# Minibinder swaps at the interface with a COQ10 START domain protein

The target was the Coenzyme Q-binding protein COQ10 START domain-containing protein from Enterobacteriaceae.

Target sequence: MYVIFKPIQNRIDMAYIKYFISVPYSVEQMFNLVNDINSYTKFLPGCNVSKILEKNNNELIAEMNIVSNGIVRSLITHNFFINNKSISILLVKGPFKSFYGYWEFIPITSTVSRIEYSSHYEFKSIFIEKIFNHIFKNKYKNIITAFISRAHVIYGTYRIL

Starting binder sequence: EPYLPRLPGNFRVETFKVDDDILRIGESEDGKSYKIAMIEPDPDNNLVIVAKSKEELKKHAKLAIELAEKYKEEFPEEAEKLIKELEKALEVLS

Predicted complex (target, then binder):
């Protein structure tokens, strides 16, 4: 698993994040897992609320919160999908001046896929992010690990015994 | 109308005014969740801290005060406001 976090030139309030990993599951399996937003509270660390508010034609609006060190981050997003290929995430409301997220699902074989997530964002409050964000170093890894672990529970496939 | 993060469950809250802000200290009806909500005139600046116990909530507040003091030189107005609200919250929780 590879994690890239790059603050933009002496600006802690702006970031580019990229994750990528190969998994023994198809693009369809992993796309359906990531797009099942209503299930996030079952497995995603710190997520107490995750709900589809509206859903139309390869689009949805969702609400979720994430709790980290006690602070609650609430998001409303507008997501656009291409089935089994990608999910684009735009921010409707949240603690960011700007935010764009992107999931990509890349087939390696019919039963193995590469999953990529990337985002660019700028926070509204540098002070609040310094208070609560300075210990986020490993949290990106925890989110991806939670999706991988969920995939193992749902699809039940391990190659290592 | 202020926007606040949705939290599971129903909360009983006590409300206090701190300068121009509203401070709410809450306990869920099942007794398993506690919150500090800091509500500002600009709802984009609202902040909510949660925990599963009073002790954990106080720990989060104390840590936030400690970190706010660390950054007070860089962000004096934001730090002083957060410290004042969290000290009031700790007084109520004691």
């Amino acid at each position: 698993m590879y994690v890239i976090f790059k603050p933009i030139q002496n600006r802690i309030d702006m970031a580019y994040i990229k994750y990528f990993i190969s998994v023994p599951y198809s693009v369809e399996q992993m796309f359906n897992l990531v797009n099942d937003i209503n299930s996030y509270t079952k497995f995603l660390p710190g997520c107490n609320v995750s709900k589809i508010l509206e859903k139309n034609n390869n689009e949805l609006i969702a609400e979720m919160n994430i709790v980290s060190n006690g602070i609650v981050r609430s998001l409303i997003t507008h997501n656009f999908f291409i089935n089994n290929k990608s999910i684009s995430i735009l921010l409707v409301k949240g603690p960011f001046k700007s935010f764009y997220g992107y999931w990509e699902f890349i087939p390696i074989t019919s039963t193995v896929s590469r999953i990529e997530y990337s985002s660019h964002y700028e926070f509204k409050s540098i002070f609040i992010e310094k208070i609560f964000n300075h210990i986020f170093k490993n949290k990106y890894k925890n989110i991806i690990t939670a999706f991988i672990s969920r995939a193992h529970v749902i699809y039940g496939t391990y190659r290592i015994l | 109308e202020p926007y606040l993060p949705r939290l599971p469950g129903n909360f009983r809250v006590e409300t206090f005014k701190v300068d121009d802000d509203i401070l709410r200290i809450g306990e869920s009806e099942d007794g398993k969740s506690y919150k500090i909500a800091m509500i500002e005139p600009d709802p984009d600046n609202n902040l909510v801290i949660v925990a599963k116990s009073k002790e954990e909530l106080k720990k989060h507040a104390k840590l936030a005060i400690e970190l706010a003091e660390k950054y007070k030189e860089e962000f004096p107005e934001e730090a002083e406001k957060l410290i004042k609200e969290l000290e009031k919250a700790l007084e109520v929780l004691s």

All structures were computer models, and the effects on binding were predicted from them rather than measured.

## Binder helix 1 and the N-terminal loop

Trial 1 made the swap A64L in binder helix 1, where alanine touched target F132. The predicted interaction benefited, and the variant became the template, the best design so far and the basis for subsequent swaps. L64 reached target I71 and I131, while binder H60 and L63 picked up target N69. The longer side chain probably bridged a hydrophobic gap between the target's strand and helix.

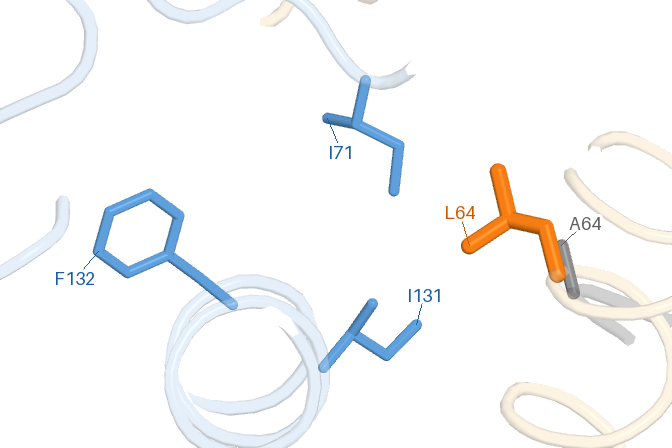
A64L with target I71, I131 and F132, showing the old side chain in gray, the new one in orange and target residues in blue. Throughout, dashed lines are the polar contacts of just the one model drawn; a bond that most other predictions lack is treated as absent in the text.

Trial 2 introduced Y3F into the binder's N-terminal loop, where tyrosine lay against target K93. Modelled binding held about steady, and the template was kept. F3 touched target K93 and I76. The tyrosine made no hydrogen bond to the target in this template, which may explain why its hydroxyl was dispensable.

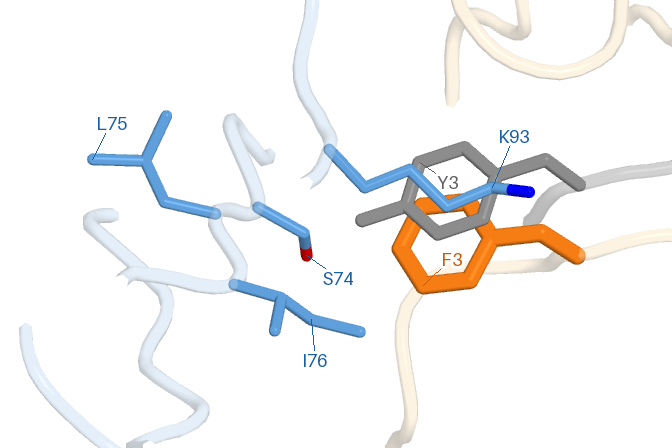
Y3F with target S74, L75, I76 and K93.

Trial 3 combined K35M/L67V. Binder K35, in strand 3, had no persistent target contact, whereas L67, in helix 1, met target I131, H134 and I135. Predicted affinity improved, and both swaps entered the template. M35 stayed off the interface, and binder V67 retained target I131 and H134. Farther away, binder Y3 gained a hydrogen bond to the target S74 backbone and settled against target G94 and P95. Neither swap could be credited alone.

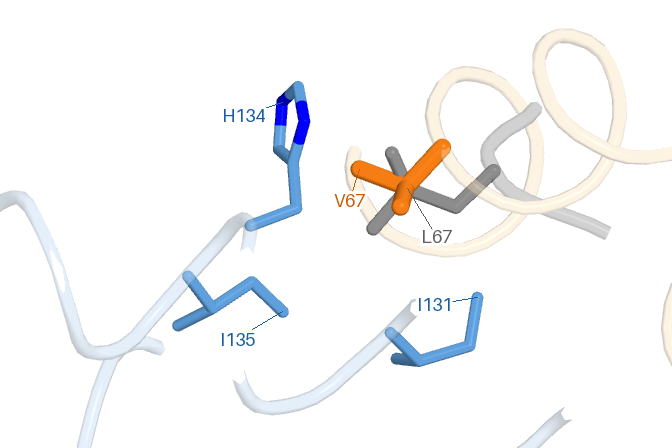
L67V with target I131, H134 and I135.

Trial 4 tested L64T, replacing the leucine that rested on target I71. The computed interaction suffered, so leucine stayed. T64 only grazed target I71, I131 and I135. Together with the alanine comparison, this suggested that the site rewarded a nonpolar side chain with enough reach.

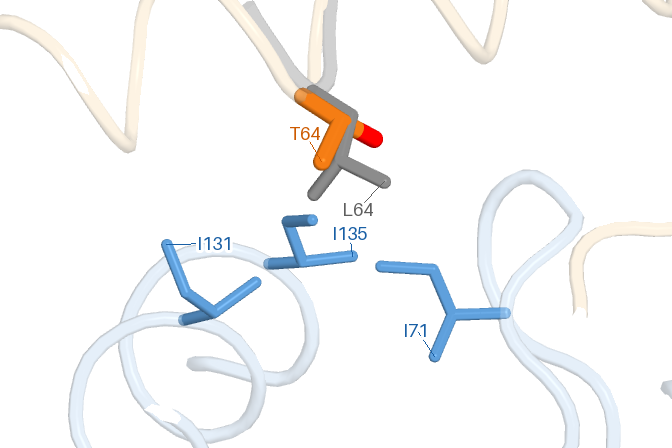
L64T with target I71, I131 and I135.

Trial 5 repeated Y3F, now with the tyrosine hydrogen-bonded to the target S74 backbone and touching target G94 and P95. Predicted binding declined, and the swap was dropped. F3 contacted target S74, I76, K93 and G94 but could not supply the hydrogen bond. The hydroxyl apparently mattered once it had a partner.

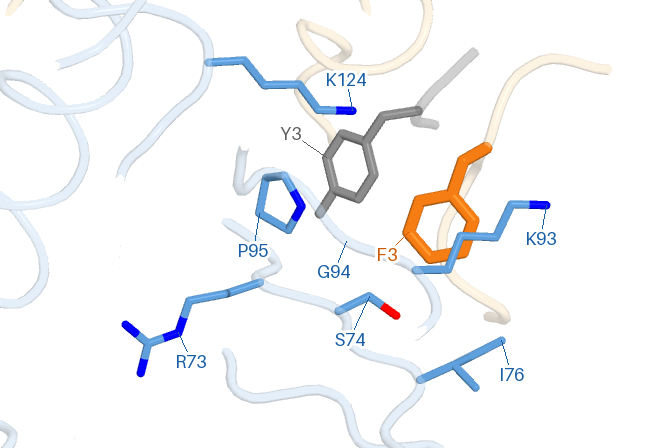
Y3F with target residues including S74, I76, K93, G94 and P95.

Trial 6 placed V67N in binder helix 1, where valine sat against target I131 and H134. Predicted affinity fell far below that of the template, which was retained. N67 touched target I131 and hydrogen-bonded to its backbone but lost target H134. The new bond probably did not repay the cost of stripping water from an amide beside a hydrophobic surface.

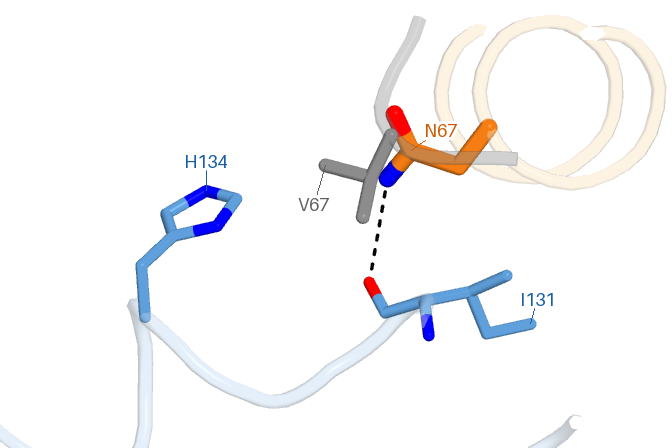
V67N with target I131 and H134.

## Binder strand 4 and the surface facing the target helix

Trial 7 made V48H in binder strand 4, where valine met target V72 through both side-chain contact and backbone hydrogen bonding. The modelled interaction weakened, and valine was kept. H48 preserved both kinds of contact, so these did not explain the decline. Histidine may have supported the strand less well than the β-branched valine.

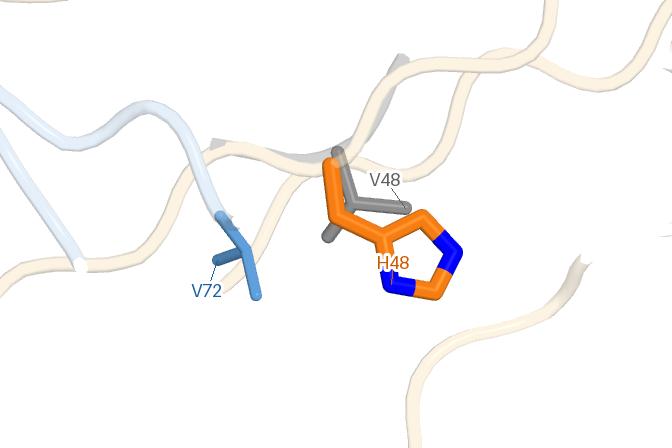
V48H with target V72.

Trial 8 combined P5N/Y71E. Binder P5, in the N-terminal loop, touched target V72, and binder Y71, in helix 1, touched target K130. Predicted binding declined sharply, and neither swap was adopted. N5 had no lasting target contact, although E71 reached target F127, K130 and H134, hydrogen-bonding to the histidine. Losing the rigid proline, the aromatic ring or both may have outweighed these additions.

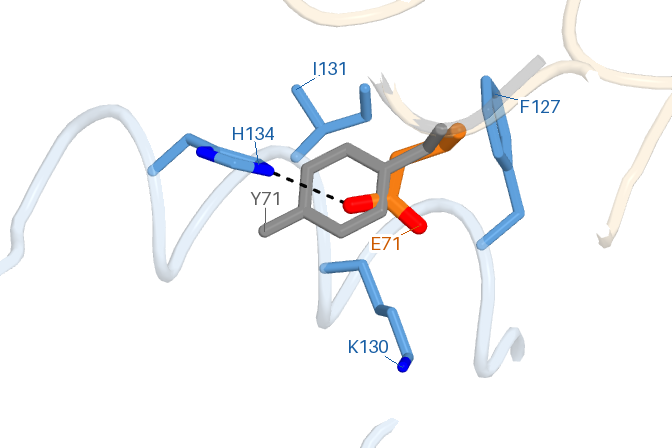
Y71E with target F127, K130, I131 and H134.

Trial 9 tested F75Y in the loop after binder helix 1, where phenylalanine nestled among target I126, F127 and K130. Computed affinity diminished, leaving the template unchanged. Y75 had the same target neighbors, so the cause was unclear. The added hydroxyl may have been poorly accommodated in this largely nonpolar patch.

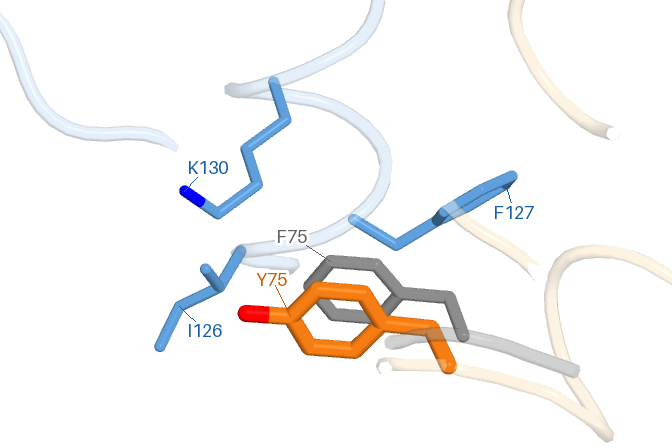
F75Y with target I126, F127 and K130.

Trial 10 paired the loop swaps D44N/F75A. Binder D44 lay against target K124, and F75 against target I126, F127 and K130. The predicted interaction suffered greatly, and the pair was discarded. N44 merely brushed target G94 and P95, while A75 kept only target F127. Removing either a negative charge near lysine or a large hydrophobic ring could have been costly, and this trial did not separate them.

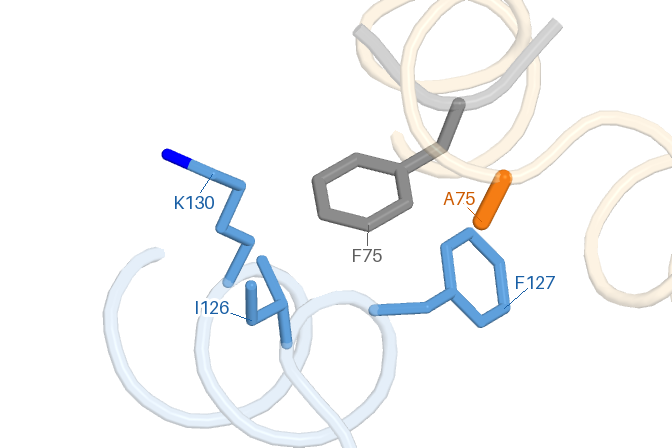
F75A with target I126, F127 and K130.

Trial 11 introduced V48L at the binder valine paired with target V72. Modelled binding declined, so valine remained. L48 kept both the backbone hydrogen bond and the side-chain contact. Hydrophobicity alone thus seemed insufficient, perhaps because leucine, like histidine, lacks the β-branching that favors an extended strand.

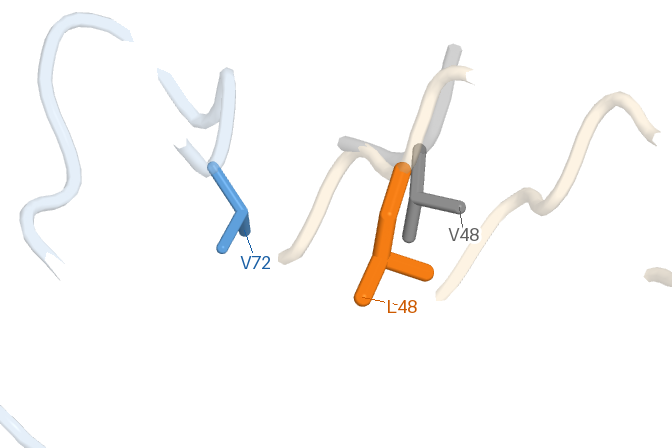
V48L with target V72.

Trial 12 made I49G in binder strand 4, where isoleucine covered target G70 and I71. Predicted affinity was greatly diminished, and the swap was set aside. G49 made only faint contact with target G70, I71 and V72. Glycine probably both removed hydrophobic packing and loosened the strand between its hydrogen-bonded neighbors.

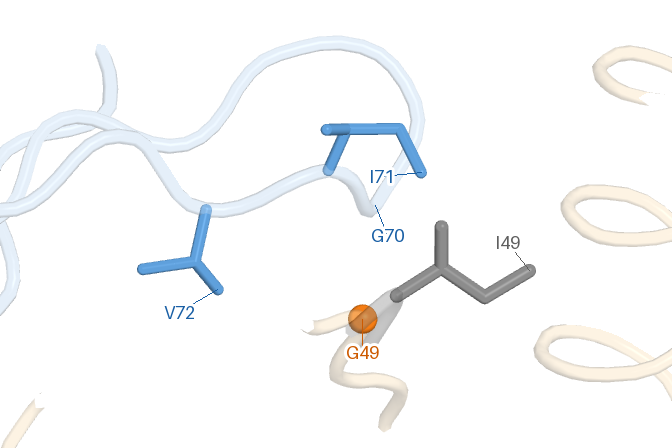
I49G with target G70, I71 and V72.

Trial 13 tested A68N in binder helix 1, where alanine lightly touched target F127 and I131. The computed interaction suffered badly, and alanine stayed. N68 touched the same residues just as lightly, while distant binder Y3 lost its hydrogen bond to the target backbone. The local contacts offered little explanation, but a larger, polar residue with lower helix propensity may have disturbed the helix or its placement.

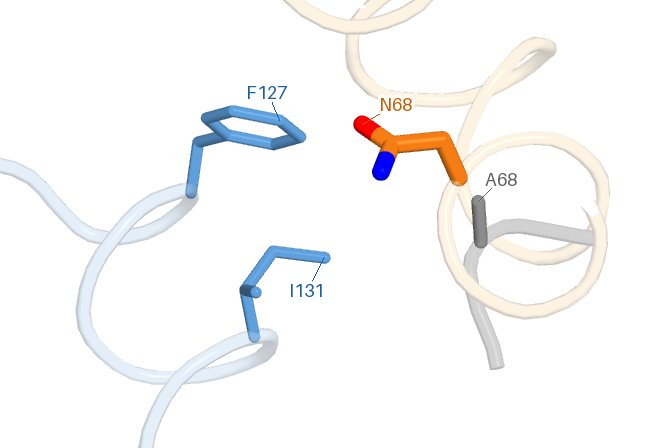
A68N with target F127 and I131.

## Binder loops and the strand pairing

Trial 14 introduced D44V at the binder loop aspartate that touched target K124. Predicted binding dropped steeply, and the template stood. V44 still touched that lysine, suggesting that proximity was not enough. The aspartate's charge or its influence on loop shape probably mattered, even though it formed no salt bridge to the target in the template.

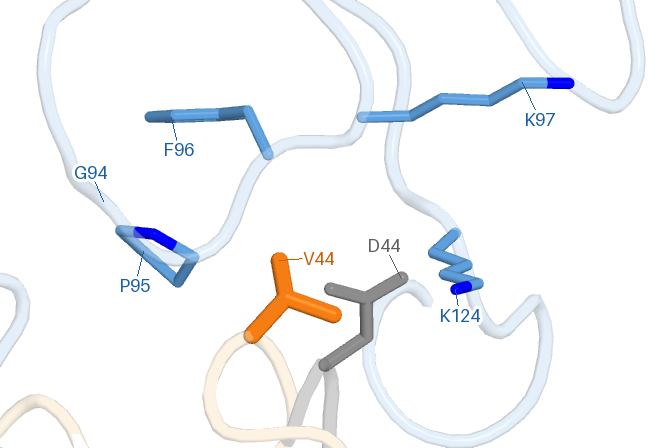
D44V, with the old binder overlaid on the new pose, beside target G94, P95, F96, K97 and K124.

Trial 15 applied D44N alone to the same aspartate beside target K124. Expected affinity was far lower than the template's, so aspartate was retained. N44 only skimmed target G94, P95 and K124. Because asparagine is similar in size but neutral, this result and D44V both pointed to the negative charge. This swap alone sufficed for a large predicted loss, leaving the cost of F75A in trial 10 unknown.

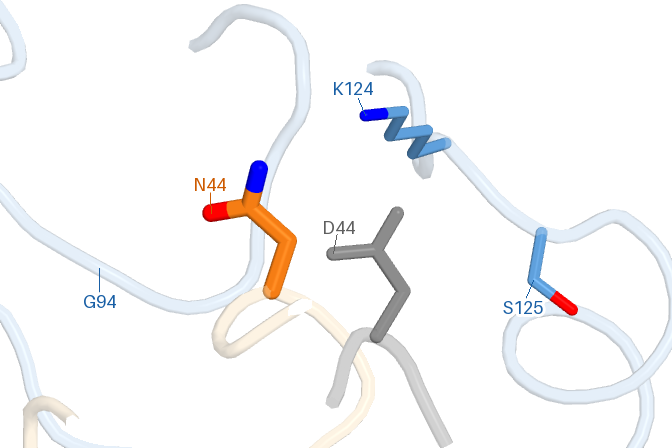
D44N with target G94, K124 and S125.

Trial 16 made V48F, again replacing the binder valine that lay alongside target V72. The modelled interaction suffered, and the swap was not kept. F48 maintained the backbone pairing and side-chain contact, but binder Y3 lost its hold on the target S74 backbone, G94 and P95. As with histidine and leucine, extra bulk or the loss of β-branching was a plausible cause.

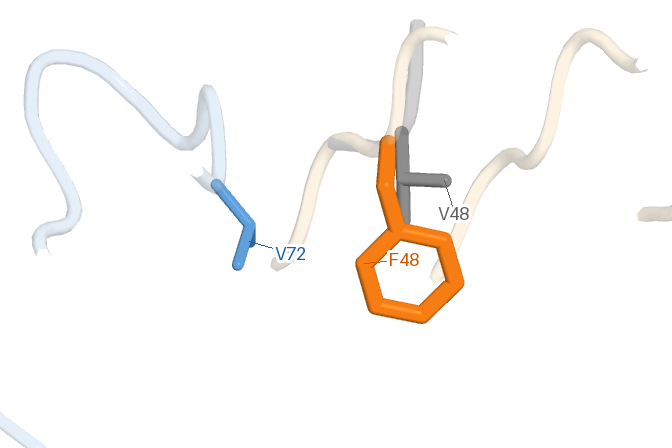
V48F with target V72.

Trial 17 introduced V50T into binder strand 4, where valine touched target V67 and V72 and paired through its backbone with target G70. Predicted binding improved, and the variant became the template. T50 preserved these contacts, as might be expected from its valine-like shape. Elsewhere, binder E1 gained a salt bridge to target K93, and binder R6 lost a backbone hydrogen bond to target S74. The contacts at the swapped position did not explain the gain.

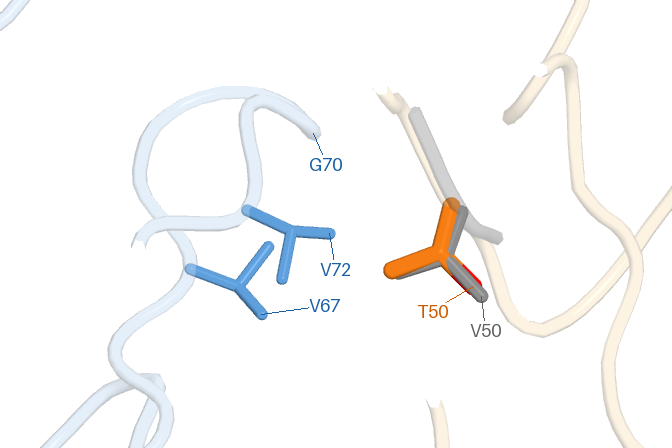
V50T with target V67, G70 and V72.

Trial 18 tested Y3F on this template, where tyrosine still hydrogen-bonded to the target S74 backbone and lay against target S74, G94 and P95. Computed affinity diminished greatly, and tyrosine was kept. F3 touched target S74, K93 and G94 but lacked the hydrogen bond and the P95 contact. Across templates, removing the hydroxyl appeared costly only when it was bonded to the target.

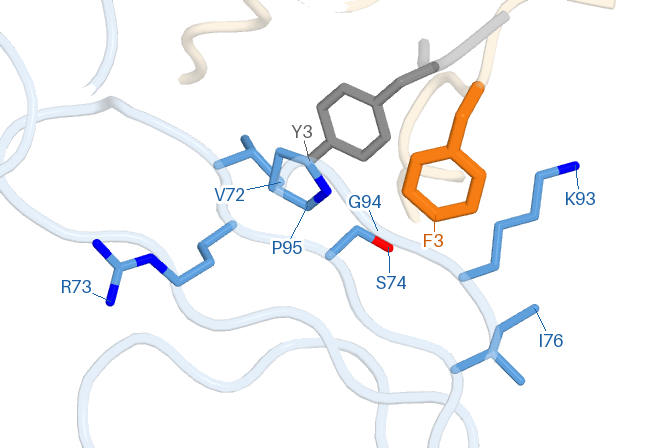
Y3F with target residues including S74, K93, G94 and P95.

## The whole interface

The best design carried K35M/V50T/A64L/L67V. It was predicted to bind far better than the starting binder, and its interface was modelled with confidence.

Final binder sequence: EPYLPRLPGNFRVETFKVDDDILRIGESEDGKSYMIAMIEPDPDNNLVITAKSKEELKKHAKLLIEVAEKYKEEFPEEAEKLIKELEKALEVLS

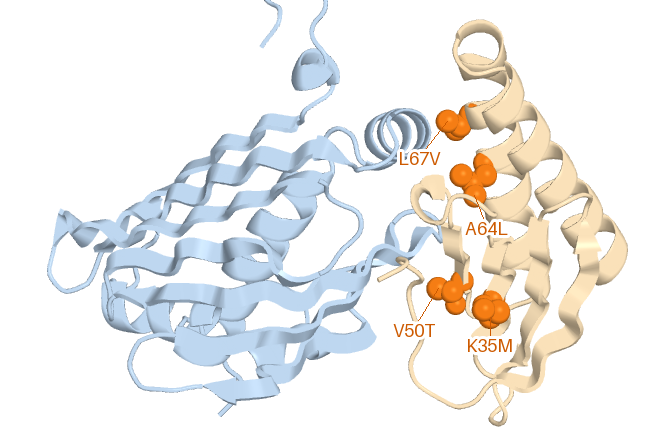
The final complex, with the target in pale blue, the binder in pale orange and side chains that differ from the start as orange spheres.

The predictions favored a binder strand paired with target G70 and V72 and built from β-branched residues: valine at 48, isoleucine at 49 and threonine at 50. Beside it, they favored nonpolar cover for target I71 and the helix spanning target I126 to I135. This came from binder leucine at 64, valine at 67 (adopted together with K35M), a small alanine at 68 and phenylalanine at 75. The preferred polar groups were in the binder loops: a tyrosine at 3 able to hydrogen-bond to the target S74 backbone, and a negatively charged aspartate at 44 near target K124.

The predictions disfavored larger side chains at binder position 48, glycine at 49, neutral replacements at 44, and added polarity at 64, 67, 68 or 75. They also argued against replacing binder P5 and Y71 together, and against removing the hydroxyl of binder Y3 once it had a partner on the target.